Reshaping a minibinder for a PTS sugar transporter subunit IIA

A phenylalanine flanked by glycines sits in a loop of the target, subunit IIA of a PTS sugar transporter from a Spirochaetaceae bacterium. Near it lie leucines and several arginines. All structures and outcomes here were computed, by predicting each complex and assessing its interface, and none was measured.

Target: MHQGFFAPGSVVWDLAGRNKYEAIRDTIHGTTTFRSIPGLDLQEFTREVIAREEEQSTGFGRGIAIAHGRTPQVPTSEIALGVSRGGIDFQAFDGRPVHLLFVVASHPDRQIDYLRILSSLATLARSELFRQDLLACLCPEEVERKVSSAFNGVLQRSYAL

Starting design: KKKKKKKKKKKSKKILLKVLEKIIKKYYKAKKKGKGAKKVKEAVIKFFEKAIKDVEKKIKKAIDDDDEDEADDLYDDLMVLRFAKPDFRR

The two are predicted to dock like this:
Amino acid sequence: MHQGFFAPGSVVWDLAGRNKYEAIRDTIHGTTTFRSIPGLDLQEFTREVIAREEEQSTGFGRGIAIAHGRTPQVPTSEIALGVSRGGIDFQAFDGRPVHLLFVVASHPDRQIDYLRILSSLATLARSELFRQDLLACLCPEEVERKVSSAFNGVLQRSYAL
Amino acid sequence: KKKKKKKKKKKSKKILLKVLEKIIKKYYKAKKKGKGAKKVKEAVIKFFEKAIKDVEKKIKKAIDDDDEDEADDLYDDLMVLRFAKPDFRR
Repeated sequence: MHQGFFAPGSVVWDLAGRNKYEAIRDTIHGTTTFRSIPGLDLQEFTREVIAREEEQSTGFGRGIAIAHGRTPQVPTSEIALGVSRGGIDFQAFDGRPVHLLFVVASHPDRQIDYLRILSSLATLARSELFRQDLLACLCPEEVERKVSSAFNGVLQRSYAL
Repeated sequence: KKKKKKKKKKKSKKILLKVLEKIIKKYYKAKKKGKGAKKVKEAVIKFFEKAIKDVEKKIKKAIDDDDEDEADDLYDDLMVLRFAKPDFRR
């Protein structure tokens, strides 16, 4: 089994934050995805993601946000997921609350990896059944398994095209 | 018909991704050399701005044509472009 995206500890379930900035901070600080990266300044990375969010909402629509920041402190792209069953207002383009907050870190020199991650998340965003299946999960480990399977499958297919 | 349209759309998305990759690689290559980076940066920004406007027009047409599947596909393209456009700040 290769170590793809969404390894154990990559999901915060359920987000307690009351606004999008708290949700971003809690997802970054609440996952081993970011805590385990040697040399990653979590506070600085959080500020970078929030600054990008303030520039333009990353509420993708369909209950999904794809908050992101660039930092040379990550050797490769990383993704974590925060789940809010109650929903958080991200001022998303379709006006819907966000239930699935993806937070992406990417190295400035690895923009192509970032593009592939965005495209794969957009593909997942189309599946209402996938979104509903994640929200029906009863624990973070169940979410991790399902999102890992679905996302890494889509990502692998994007390279085959 | 829907299956064929979906296969054609997947091929179109692959081509867009390849074009974006080429443009971004060219920008970082120029930035690393220090030569022409500002010109390439401006071209990348213009490319994204034009691509976004073109997709927005296509979305409007798809809505006018009552083509919900096409509008959804184009909306996804729009969001990818908007999220990818960032960030040639220094």

The 90-residue binder met the target with its first and third helices. Each candidate was compared with its parent, the best design up to that point.

The first candidate combined Y28D and V80A, and the modelled interface deteriorated sharply, leaving no reliable pose. In the first helix, Y28 had lain against target P108 and Q111 and hydrogen-bonded to the P108 backbone. In the third, V80 had grazed target F60 and L118. Both side chains shrank, and either could have been responsible.

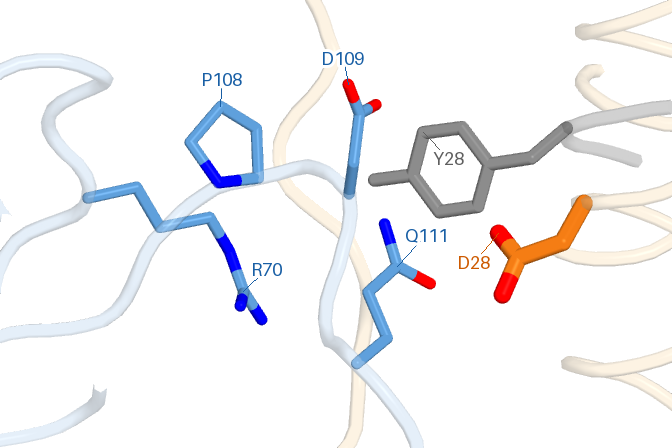
Y28D near target P108, D109 and Q111, with the old side chain gray, the new one orange and target residues blue. These views use one predicted model apiece and draw its polar contacts as dashes; some don't hold up in repeat predictions, and the text doesn't count them.

K14R, in the first helix, left predicted affinity about level. Arginine rested on target L161 as lysine had, so one long, positive side chain apparently served as well as the other. The parent was retained.

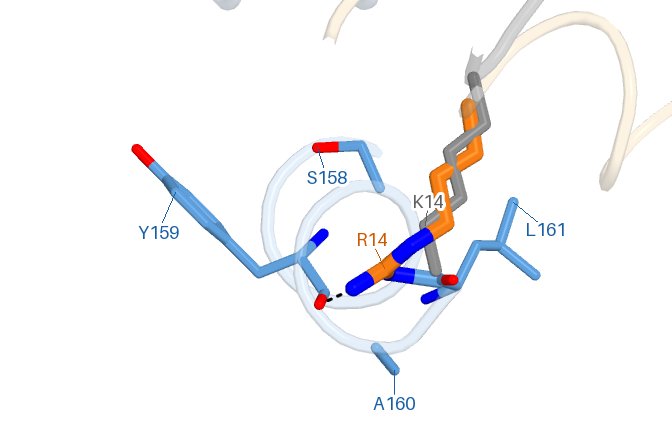
K14R beside target Y159 and L161.

With R82A, predicted affinity fell steeply. The complex could no longer be modelled with confidence, although this third-helix arginine had only brushed target R52, Q56 and F93. Such light contacts did not explain the loss.

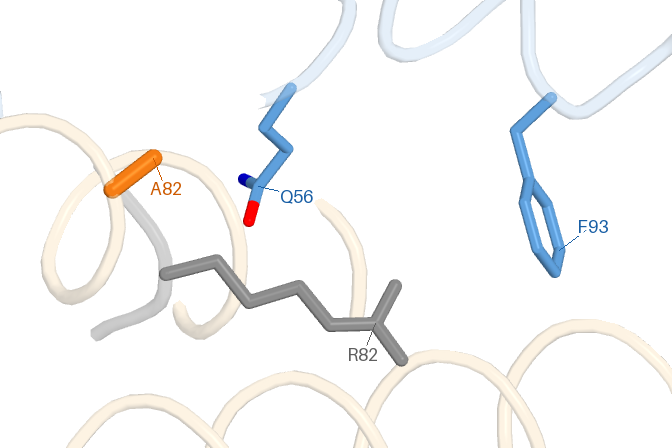
R82A with target Q56 and F93.

Pairing K6R with D76G improved the modelled interface. Position 6 had no stable target contact before or after. In the third helix, D76 had formed salt bridges with target R62 and R126, whereas glycine only skimmed F60 and R126. Binder D72 and D77 picked up those bridges, suggesting that nearby acids could share the job. Neither substitution was tested alone, and both entered the new parent.

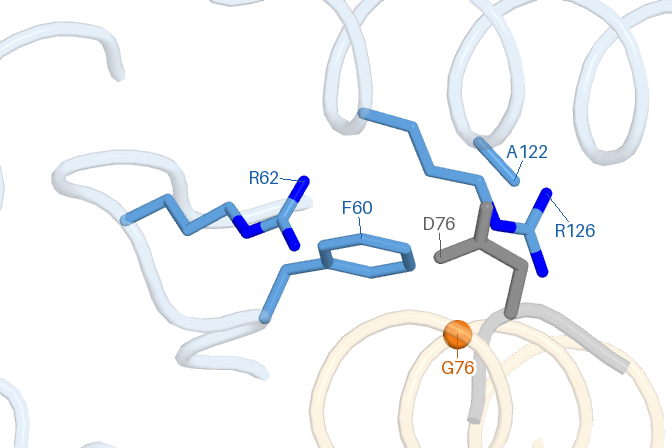
D76G among target F60, R62 and R126.

Next came P86H, which was expected to enhance affinity. Proline, late in the third helix, had made no lasting contact, while histidine lay against target R52 and hydrogen-bonded to E55. The pose shifted, and binder D87 gained a salt bridge with R52. A polar ring probably suited this charged patch, and removing proline may also have eased the helix. H86 was carried forward.

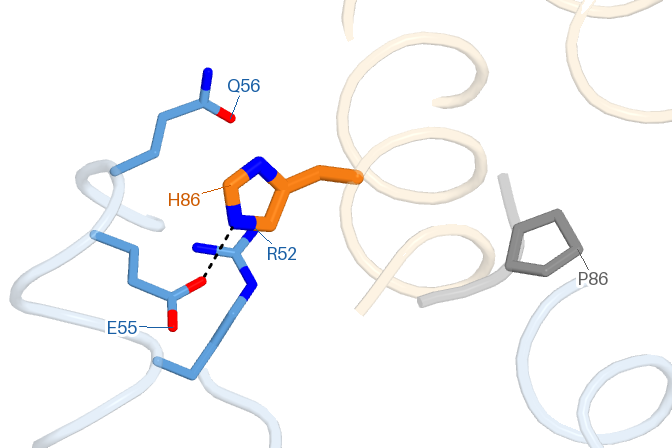
P86H near target R52, E55 and Q56, with the old binder overlaid on the new pose.

Predicted affinity fell with M79G. The methionine, in the third helix, had covered target F60 and F93, and glycine had no side chain to offer these aromatic rings. Binder L17 and L20 also lost their hold on target L115, so the disturbance seemed to reach the first helix.

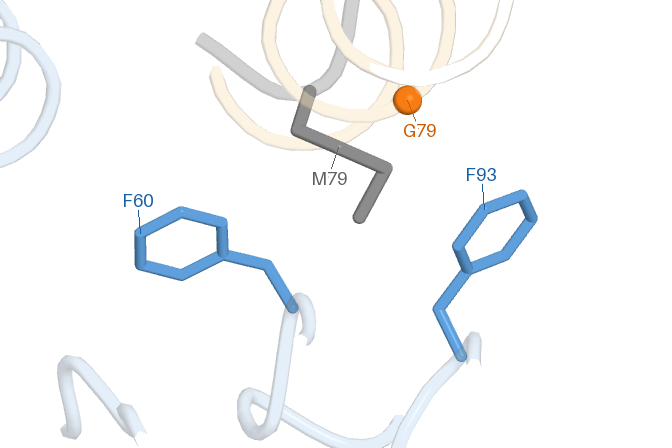
M79G opposite target F60 and F93.

R90F, in the binder's terminal loop, was expected to reduce affinity. Despite lying near the like charges of target R52 and R70, the arginine had formed a salt bridge with E55 and a backbone hydrogen bond with R70. Phenylalanine kept no steady contact, presumably because it could not pair with the acid.

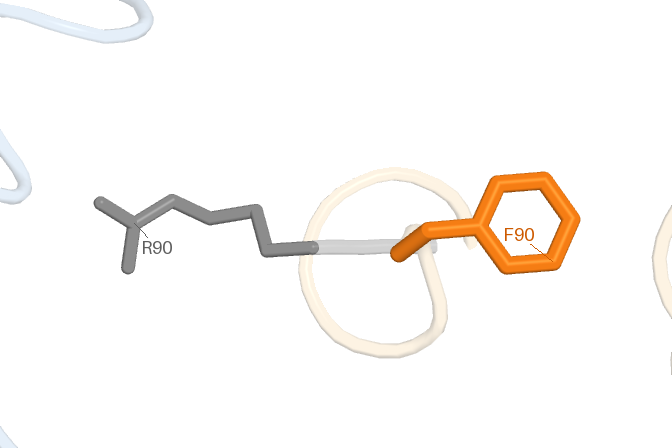
R90F, with the old binder overlaid on the new pose and no target residue near enough to show.

The modelled interface deteriorated under Y28E. In this parent, tyrosine hydrogen-bonded to the backbone of target P108 and Q111 and leaned on D109 and Q111. Glutamate hardly reached the latter two. It lacked the ring and hydroxyl that likely fitted this spot, and target D109 may have repelled it.

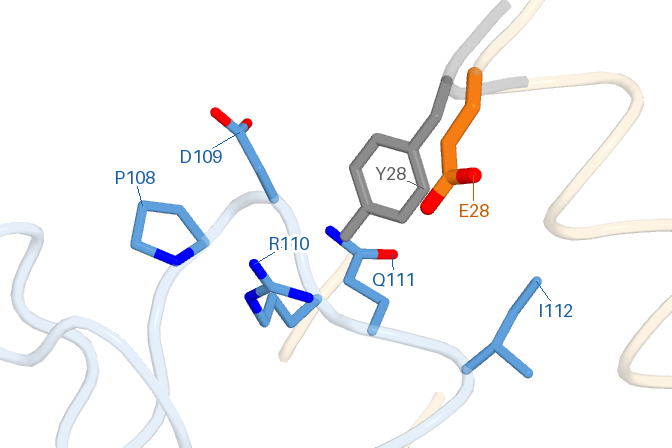
Y28E beside target P108, D109 and Q111.

L20I made little difference to predicted affinity and was not kept. Both isomers sat against target L115 from the first helix, suggesting that this hydrophobic contact tolerated a change in branching.

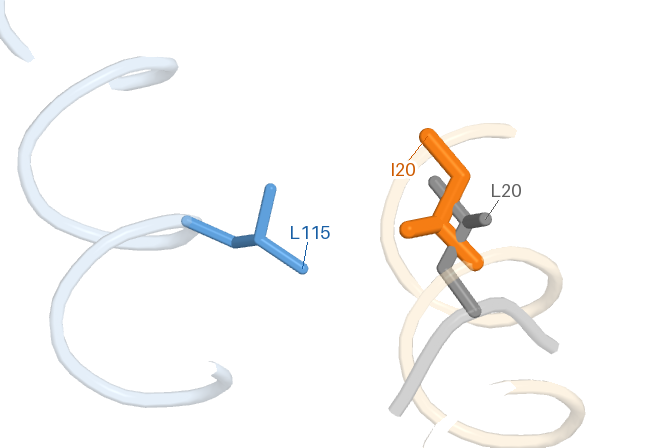
L20I against target L115.

M79V and F88Y together left predicted affinity much as it was. Valine preserved the contacts with target F60 and F93 that glycine had lost, and tyrosine settled on target Q111, which F88 had only grazed. The pose shifted, with the first helix gaining backbone hydrogen bonds but losing hydrophobic contacts. Gains and losses may have cancelled, and the parent stayed.

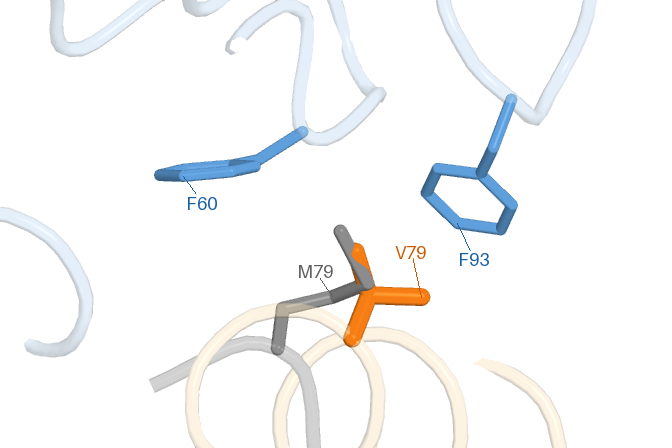
M79V with target F60 and F93.

When I24V was combined with Y28R, predicted affinity fell. Valine still touched target I112, as isoleucine had, but arginine retained none of the tyrosine's contacts, and the pose moved. The substitutions were not separated, though the result agreed with Y28E in suggesting that a charged side chain could not stand in for this tyrosine.

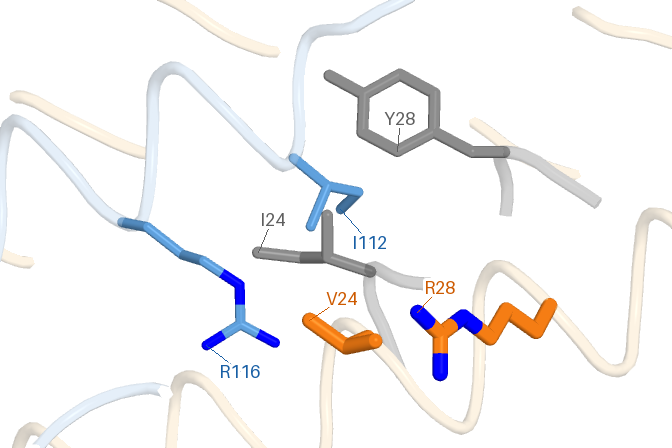
I24V and Y28R with target I112 and R116, the old binder overlaid on the new pose.

R90I was expected to reduce affinity greatly. Like phenylalanine, isoleucine gave up the salt bridge with target E55 and the backbone bond with R70, and found no stable partner. Hydrophobic side chains seemed ill suited here, although the contacts did not show why isoleucine fared worse.

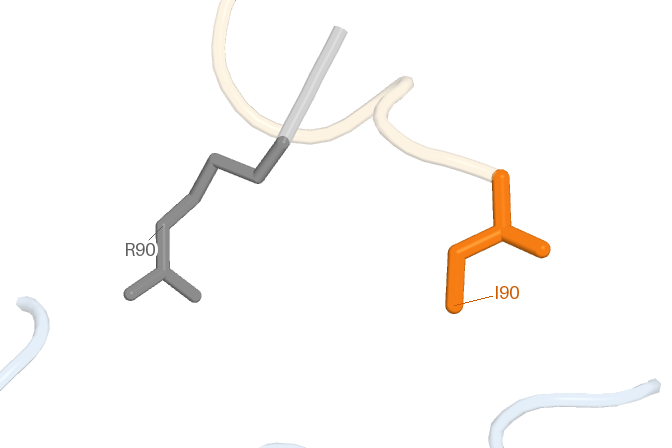
R90I, with the old binder overlaid on the new pose and no target residue within drawing range.

With A84D, in the third helix, the modelled interface deteriorated. Alanine had lightly touched target L115 and L118. Aspartate pressed against L115, while binder L20 lost its contact with that leucine. Placing an unpaired charge among hydrophobic side chains was the likely cost.

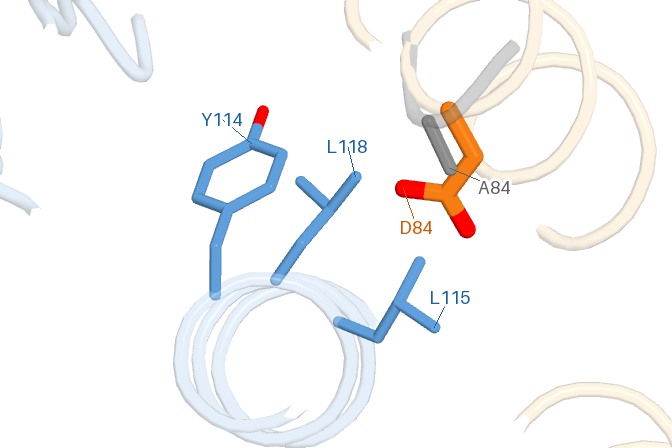
A84D near target Y114, L115 and L118.

Predicted affinity rose with L17F. This first-helix position rested on target L115 both before and after, so the contacts alone did not account for the gain, though the larger ring may have covered the leucine more fully. Elsewhere, binder F83 replaced Y75 against target F93. This candidate became the parent.

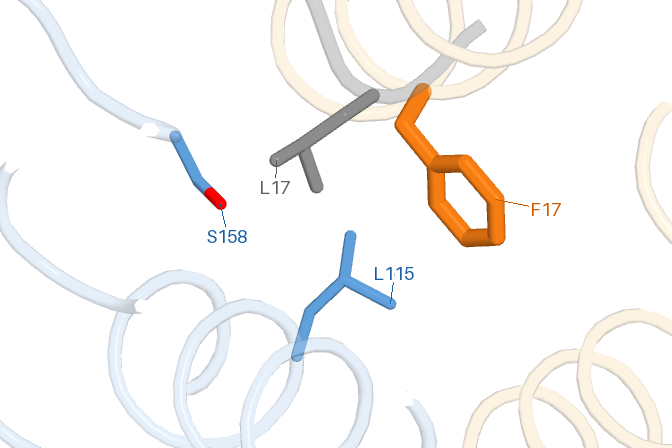
L17F beside target L115 and S158.

D87N together with R90N made the modelled interface deteriorate severely. D87 had formed a salt bridge with target R52 and hydrogen bonds with H68 and Y114, while R90 in this parent bridged to E48 and E55. The asparagines kept backbone bonds to target R70 but lost those other bonds, and the pose shifted. Neutral amides apparently could not replace the charges, though each substitution's share was unresolved.

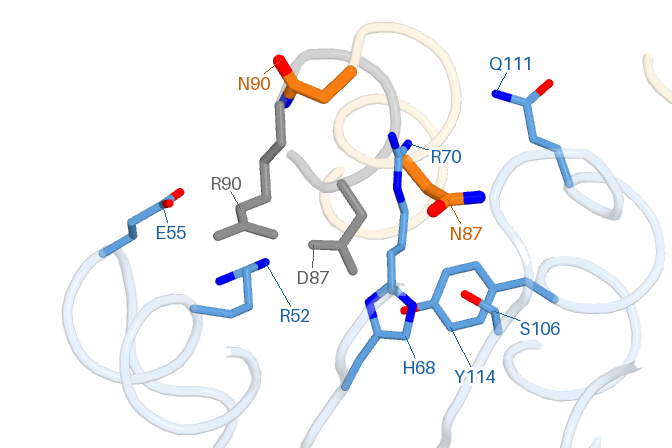
D87N and R90N among target R52, E55, H68, R70 and Y114.

The best design carried K6R, L17F, D76G and P86H. Its interface was modelled with confidence, and its predicted affinity was far above that of the starting design.

Best design: KKKKKRKKKKKSKKILFKVLEKIIKKYYKAKKKGKGAKKVKEAVIKFFEKAIKDVEKKIKKAIDDDDEDEADDLYGDLMVLRFAKHDFRR

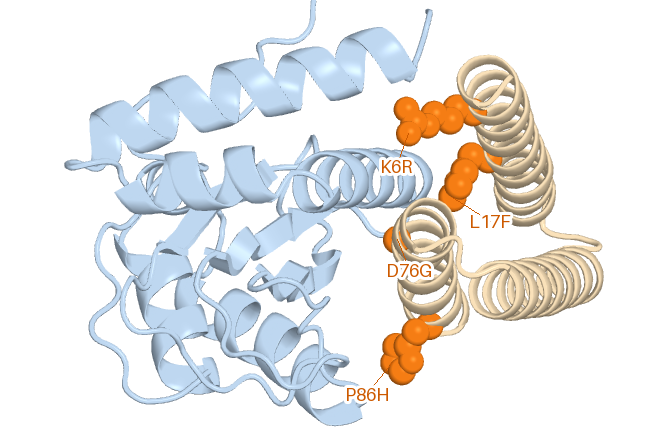
The whole final complex, with the target pale blue, the binder pale orange and side chains that differ from the start as orange spheres.

Overall, the predictions favored a hydrophobic center with polar partners around it. On the binder's first helix, that meant phenylalanine at 17 and leucine or isoleucine at 20 against target L115, and tyrosine at 28 by the target's P108 loop. On the third, it meant a hydrophobic side chain at 79, beside F83, over target F60 and F93. Binder acids at 72 and 73 met target R62 and R126, leaving the one at 76 apparently dispensable. The target's charged patch around E48, R52 and E55 was best served by binder H86, D87 and R90.

The predictions argued against a charge in place of binder Y28, glycine at 79, alanine at 82, an acid at 84, a hydrophobic residue at 90, and neutralizing 87 and 90 together.